Mutating a minibinder against an ArdA antirestriction protein

The target is an ArdA family antirestriction protein from Enterobacteriaceae.

Target sequence: MHTVTTPAVYVGTYHKYNCGSLAGQWLDVTDFDDEAEFYAACRALHADEAEPELMFQDNEGFPSDMASECHINWAFVEAFKSAEENHQAVVGGLYRRLRF

Starting minibinder: SREALDRLVDEEFREMFHDGAAFEEALRRYAEVGKDAFFRELRERLLRRVRERVPLSAADRQHAERVMGKHFIRLYRDLEEELAARAR

All structures and effects on binding described here are computed predictions, not measurements.

Round 1 makes the binder mutations E65→K and G69→N in helix 4. E65 has no steady partner, and G69 only grazes target L22. The pair is expected to help and becomes the reference, the design that later mutations build on. N69 rests against target L22 and hydrogen-bonds to the backbone of neighbouring S21, while K65 finds no partner. Asparagine's added reach is a plausible cause, though neither mutation is tested alone.

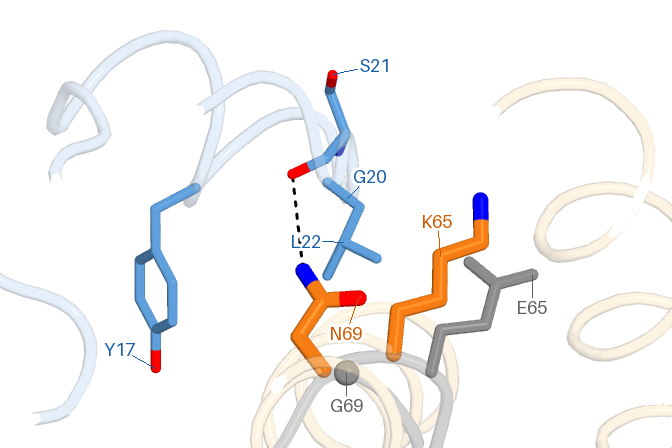
G69→N and E65→K near target Y17, S21 and L22, with old side chains gray, new ones orange and target residues blue. The close-ups each come from a single predicted structure, whose polar contacts are dashed; the text goes by what most predictions agree on, which may be fewer bonds.

Round 2 tries I73→V and R74→E. I73 nestles among target Y10, L22, W26 and Q57, and R74 forms salt bridges with target D58 and E60. A weaker binder is expected, so the reference stays. The smaller valine loses its packing with W26 and Q57, and E74 puts a negative charge beside D58. Both could contribute.

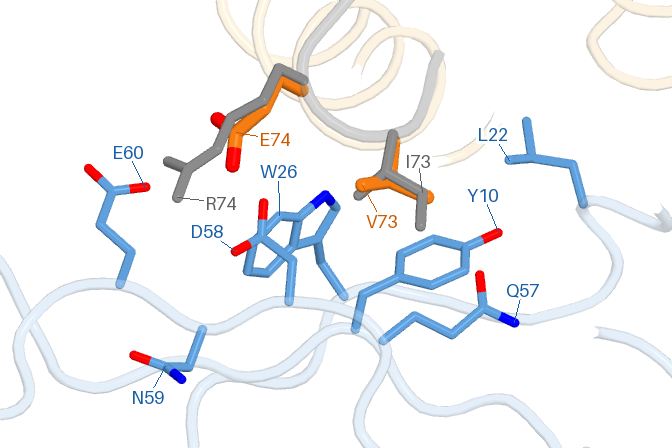
I73→V and R74→E with target Y10, L22, W26, Q57, D58 and E60.

Round 3 combines I73→K, at that largely hydrophobic patch, with R77→N. R77 lies against target W26 and pairs with target E60. These mutations are expected to hurt badly and are dropped. The binder cannot be placed reliably, so its new contacts are unknown, but burying a charge and giving up a salt bridge would both be costly.

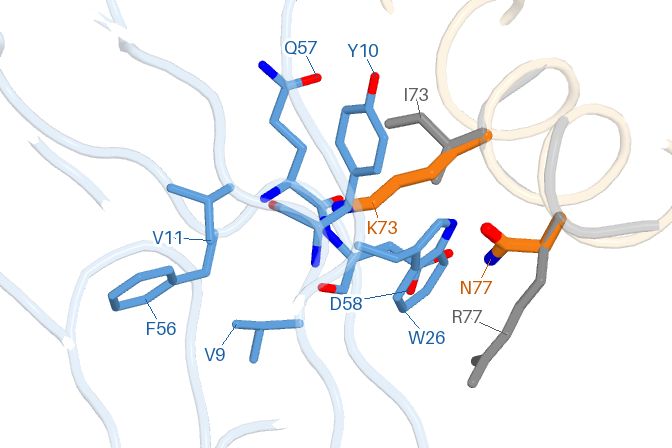
I73→K and R77→N laid onto the reference pose, near target Y10, W26 and Q57.

Round 4 tests I73→K with K35→P and Q62→A. K35 hydrogen-bonds to target Y10 and the target backbone at L22 and G24, and Q62 to the backbone of target N18. The variant is expected to be a weaker binder and is set aside. Its placement is also uncertain. Besides the charge at 73, proline may disturb helix 3.

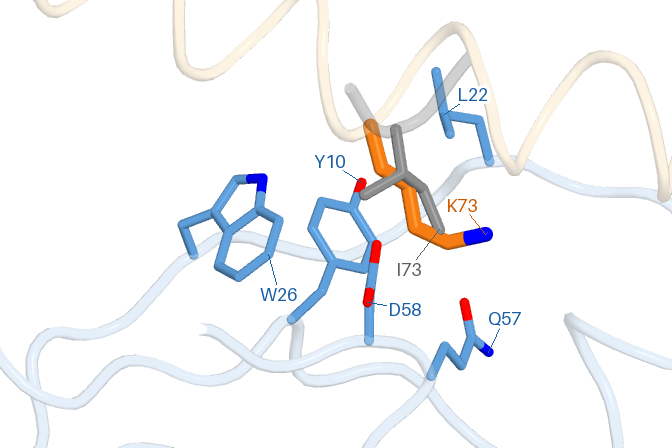
I73→K with target Y10, L22, W26 and Q57.

Round 5 introduces Q62→E and V67→T. Q62 has its backbone bond to target N18, while V67 has no lasting contact. This design is expected to be a much stronger binder and becomes the reference. E62 hydrogen-bonds to target Y17 and leans on it, and T67 stays unengaged. Elsewhere, binder R66 gains a salt bridge to target E69, binder N69 a hydrogen bond to target Q57, and binder K70 contact with target D58. A carboxylate is a good acceptor for a tyrosine hydroxyl, which may help seat helix 4.

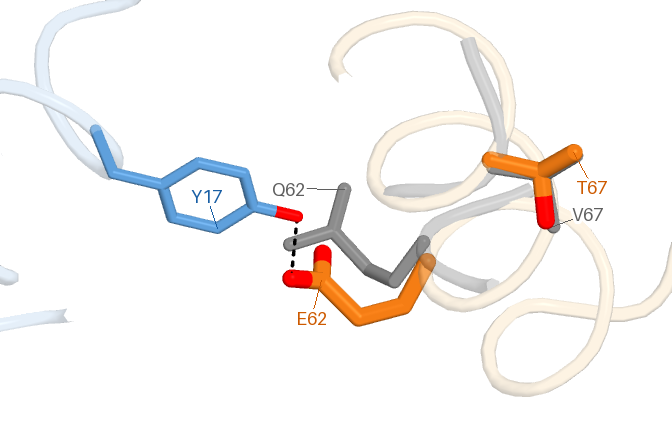
Q62→E and V67→T with target Y17, the old binder laid onto the new pose.

Round 6 makes F39→Y and E80→A. F39 sits against target L22, and E80 has no steady partner. The pair is expected to hurt greatly and is not kept. Y39 touches target G20 as well as L22, and helix 3 gains backbone bonds to that loop, but binder N69 and F72 lose L22. The added hydroxyl may shift the fit at helix 4's expense.

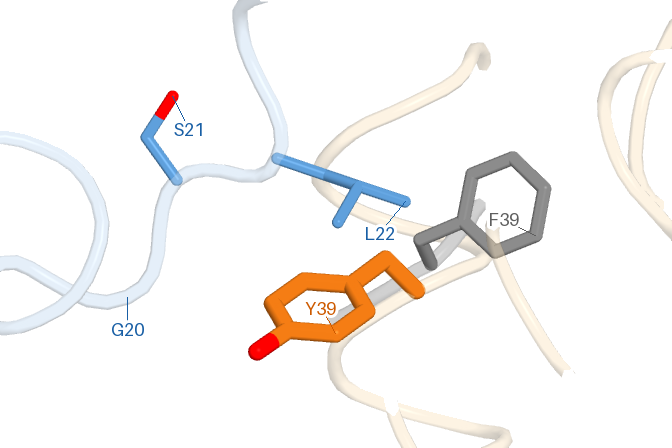
F39→Y beside target G20, S21 and L22.

Round 7 brings R40→N and Y76→N. R40 bonds to the backbone of target C19, while Y76 contacts target Y10 and hydrogen-bonds to target Q25. Binding is expected to weaken, and the reference stands. Neither asparagine holds a target contact, probably because both are too short.

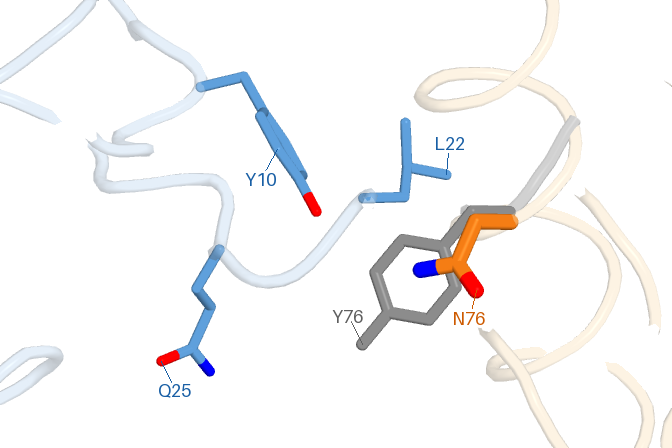
Y76→N with target Y10, L22 and Q25.

Round 8 pairs D36→E with the reversal E62→Q. D36 hydrogen-bonds to target S21, and E62 to target Y17. A much weaker binder is expected, so both mutations are discarded. The two bonds vanish, leaving E36 and Q62 just brushing target A23 and N18, respectively. This fits a preference for glutamate at 62, although the change at 36 may share the blame.

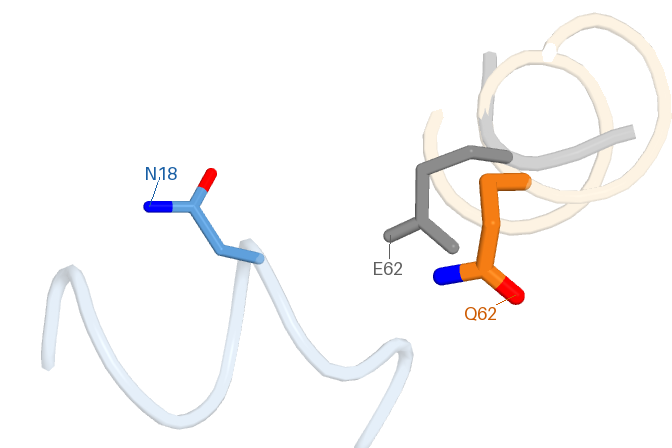
E62→Q near target N18, the old binder laid onto the new pose.

Round 9 tries F39→L and R74→E. F39 touches target L22, and R74 engages target W26, D58, N59 and E60. The mutations are expected to hurt severely and are left behind. Leucine still reaches L22, but E74 faces the like-charged D58, and binder I73 loses some contacts. As in round 2, repulsion from the acidic strand is a likely factor.

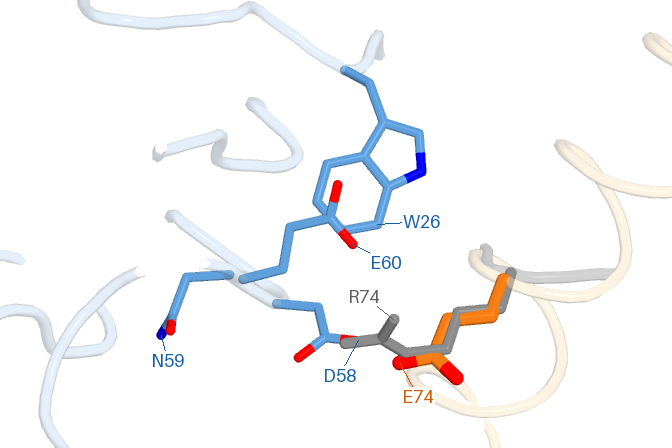
R74→E with target W26, D58, N59 and E60.

Round 10 makes F17→M, L47→E and Y76→F. Of these binder residues only Y76 has steady partners, target Y10 and Q25. Together they are expected to help, and all three enter the reference. F76 lies against target L22, while binder D36 and F39 engage the target's G20 to L22 loop more closely. Binder K35 and F72 lose their packing with L22. Removing the hydroxyl may suit the ring to a leucine neighbour, but the other mutations could act through the fold.

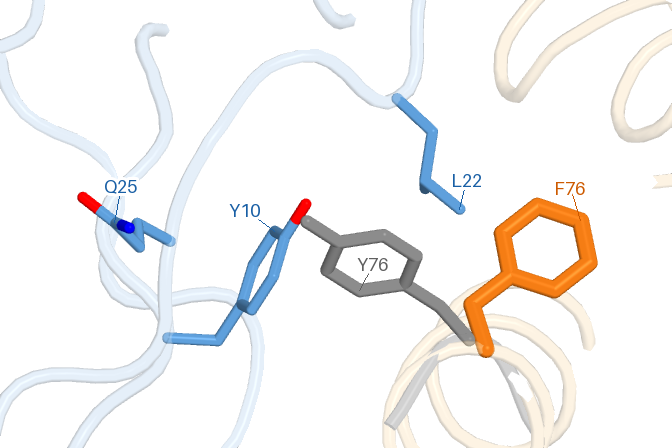
Y76→F with target Y10, L22 and Q25.

Round 11 tests I73→L and R77→I. I73 still fills the patch around target Y10, L22 and W26, and R77 contacts target W26 and E60. The result is expected to be a far weaker binder and is dropped. No dependable pose emerges. Leucine's different branching may fit poorly, and isoleucine at 77 cannot form a salt bridge.

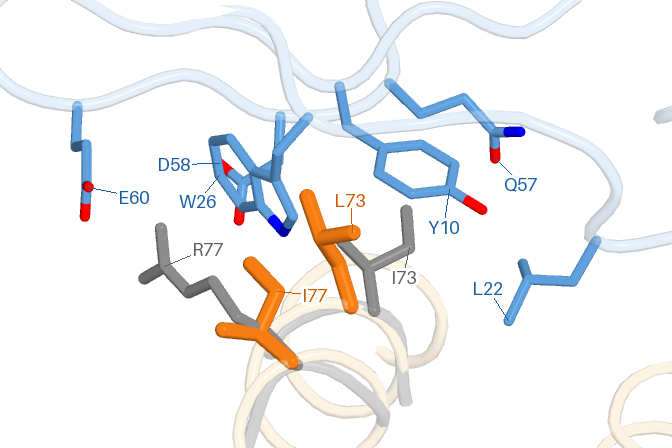
I73→L and R77→I laid onto the reference pose, near target Y10, L22, W26 and E60.

Round 12 makes E62→D and R77→K, where E62 bonds to target Y17 and R77 meets target W26 and E60. This is expected to hurt, so the reference holds. Both replacements keep those partners, so local contacts do not explain the result. Farther away, binder D36 lets go of target S21 and L22, perhaps reflecting a shifted fit.

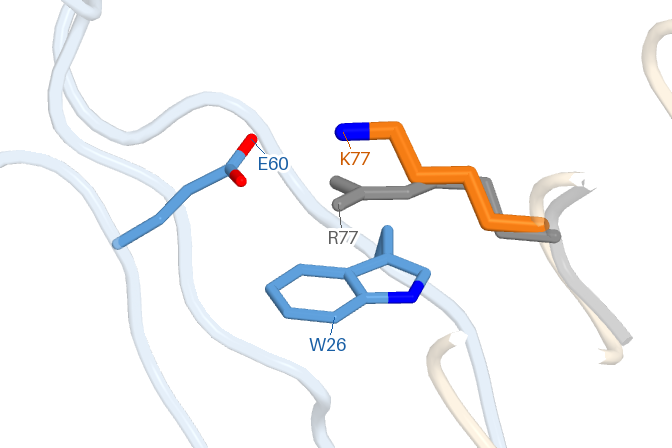
R77→K with target W26 and E60.

Round 13 combines F39→Q, F72→E and I73→L. F39 covers target G20 to L22, F72 skims L22, and I73 occupies its usual patch. Much weaker binding is expected, and none is retained. The pose is too uncertain to give contacts, but two polar replacements probably strip hydrophobic cover from L22 and may loosen the binder's own core.

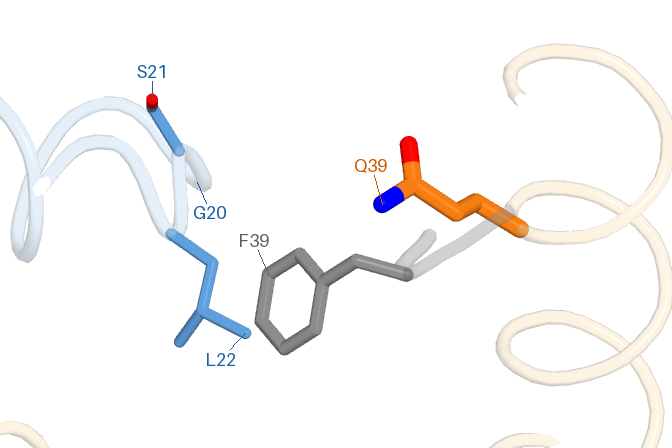
F39→Q laid onto the reference pose, beside target G20, S21 and L22.

Round 14 introduces A26→R and K35→A. Binder A26 has no steady contact, whereas K35 hydrogen-bonds to target Y10 and the backbone of target G24. The pair is expected to hurt and is not adopted. Neither new residue engages the target, and binder D36 loses its loop contacts. The missing lysine amino group is the likelier cause.

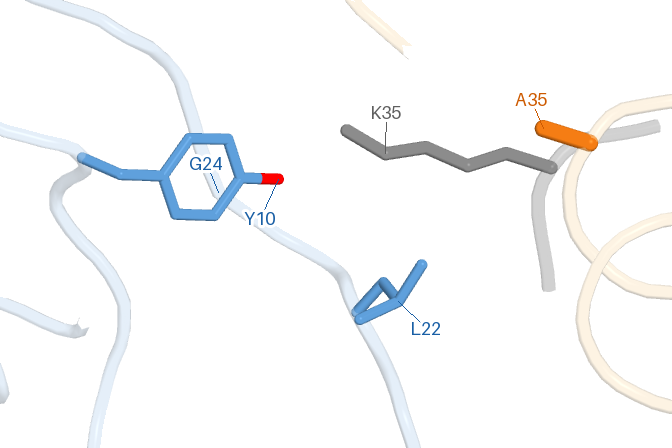
K35→A with target Y10, L22 and G24.

Round 15 tries D36→Q and R43→Y. D36 bonds to target S21 and the backbone of target L22, and R43 grazes target G20. Expected binding is about unchanged, and the reference stays. Q36 makes both bonds while Y43 has no steady partner, suggesting that hydrogen bonding matters more than charge at 36.

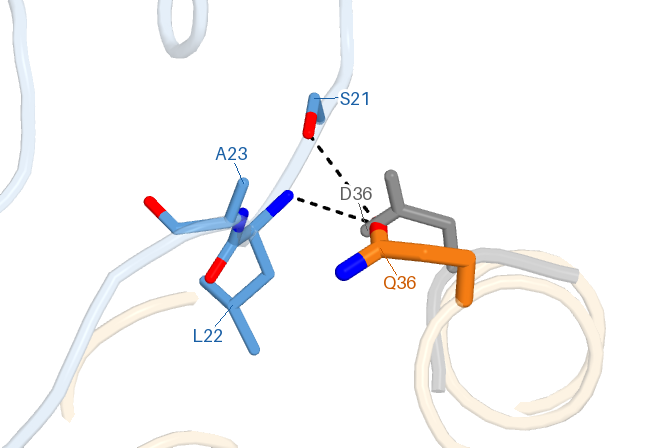
D36→Q with target S21, L22 and A23.

Round 16 makes R43→G and K65→L. R43 lightly touches target G20, and K65 by now lies along target Y17. The variant is expected to be a much weaker binder and is rejected. G43 has no steady contact, L65 hardly reaches Y17, and binder D36 loses the target loop. Glycine may destabilize helix 3, and leucine lacks lysine's reach.

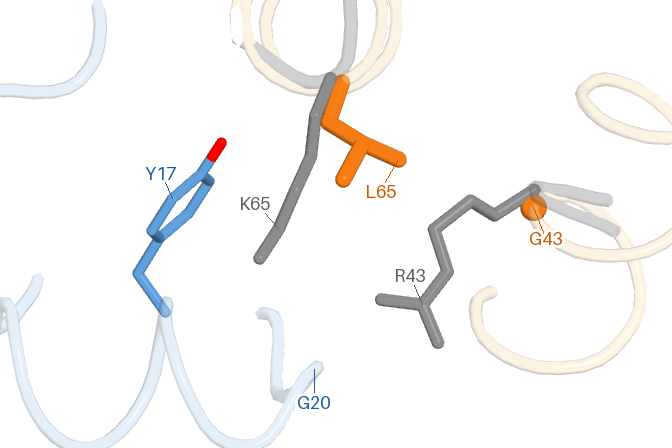
K65→L and R43→G with target Y17 and G20.

The best design is the reference from round 10, carrying F17→M, L47→E, Q62→E, E65→K, V67→T, G69→N and Y76→F. It is expected to be a much stronger binder than the start, and its interface is predicted with confidence.

Final sequence: SREALDRLVDEEFREMMHDGAAFEEALRRYAEVGKDAFFRELRERLERRVRERVPLSAADREHAKRTMNKHFIRLFRDLEEELAARAR

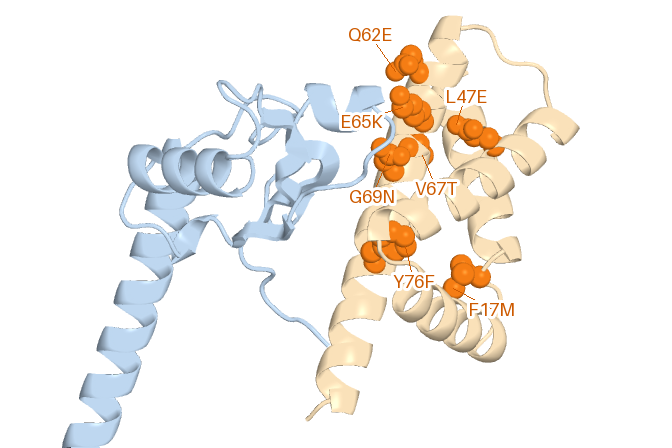
The final complex, with the target pale blue, the binder pale orange and side chains that differ from the start as orange spheres.

Against this target, the predictions favor a hydrophobic centre with polar edges, although every round changes several residues, so single-position preferences are inferences. The centre is binder I73 against target Y10, L22, W26 and Q57, with phenylalanines at binder positions 39 and 76 around L22. Beside it, binder arginines 74 and 77 lie on target W26 and complement the acidic strand bearing D58 and E60. Target Y17 is best met by glutamate at 62 and the long side chains of binder K65 and R66. Lysine at 35, aspartate or glutamine at 36 and asparagine at 69 supply hydrogen bonds in and around the target's L22 loop.

The predictions disfavor designs with an acid at binder position 74, lysine, valine or leucine at 73, substitutes for F39 or R77, short side chains at 35 or 76, or proline or glycine in helix 3.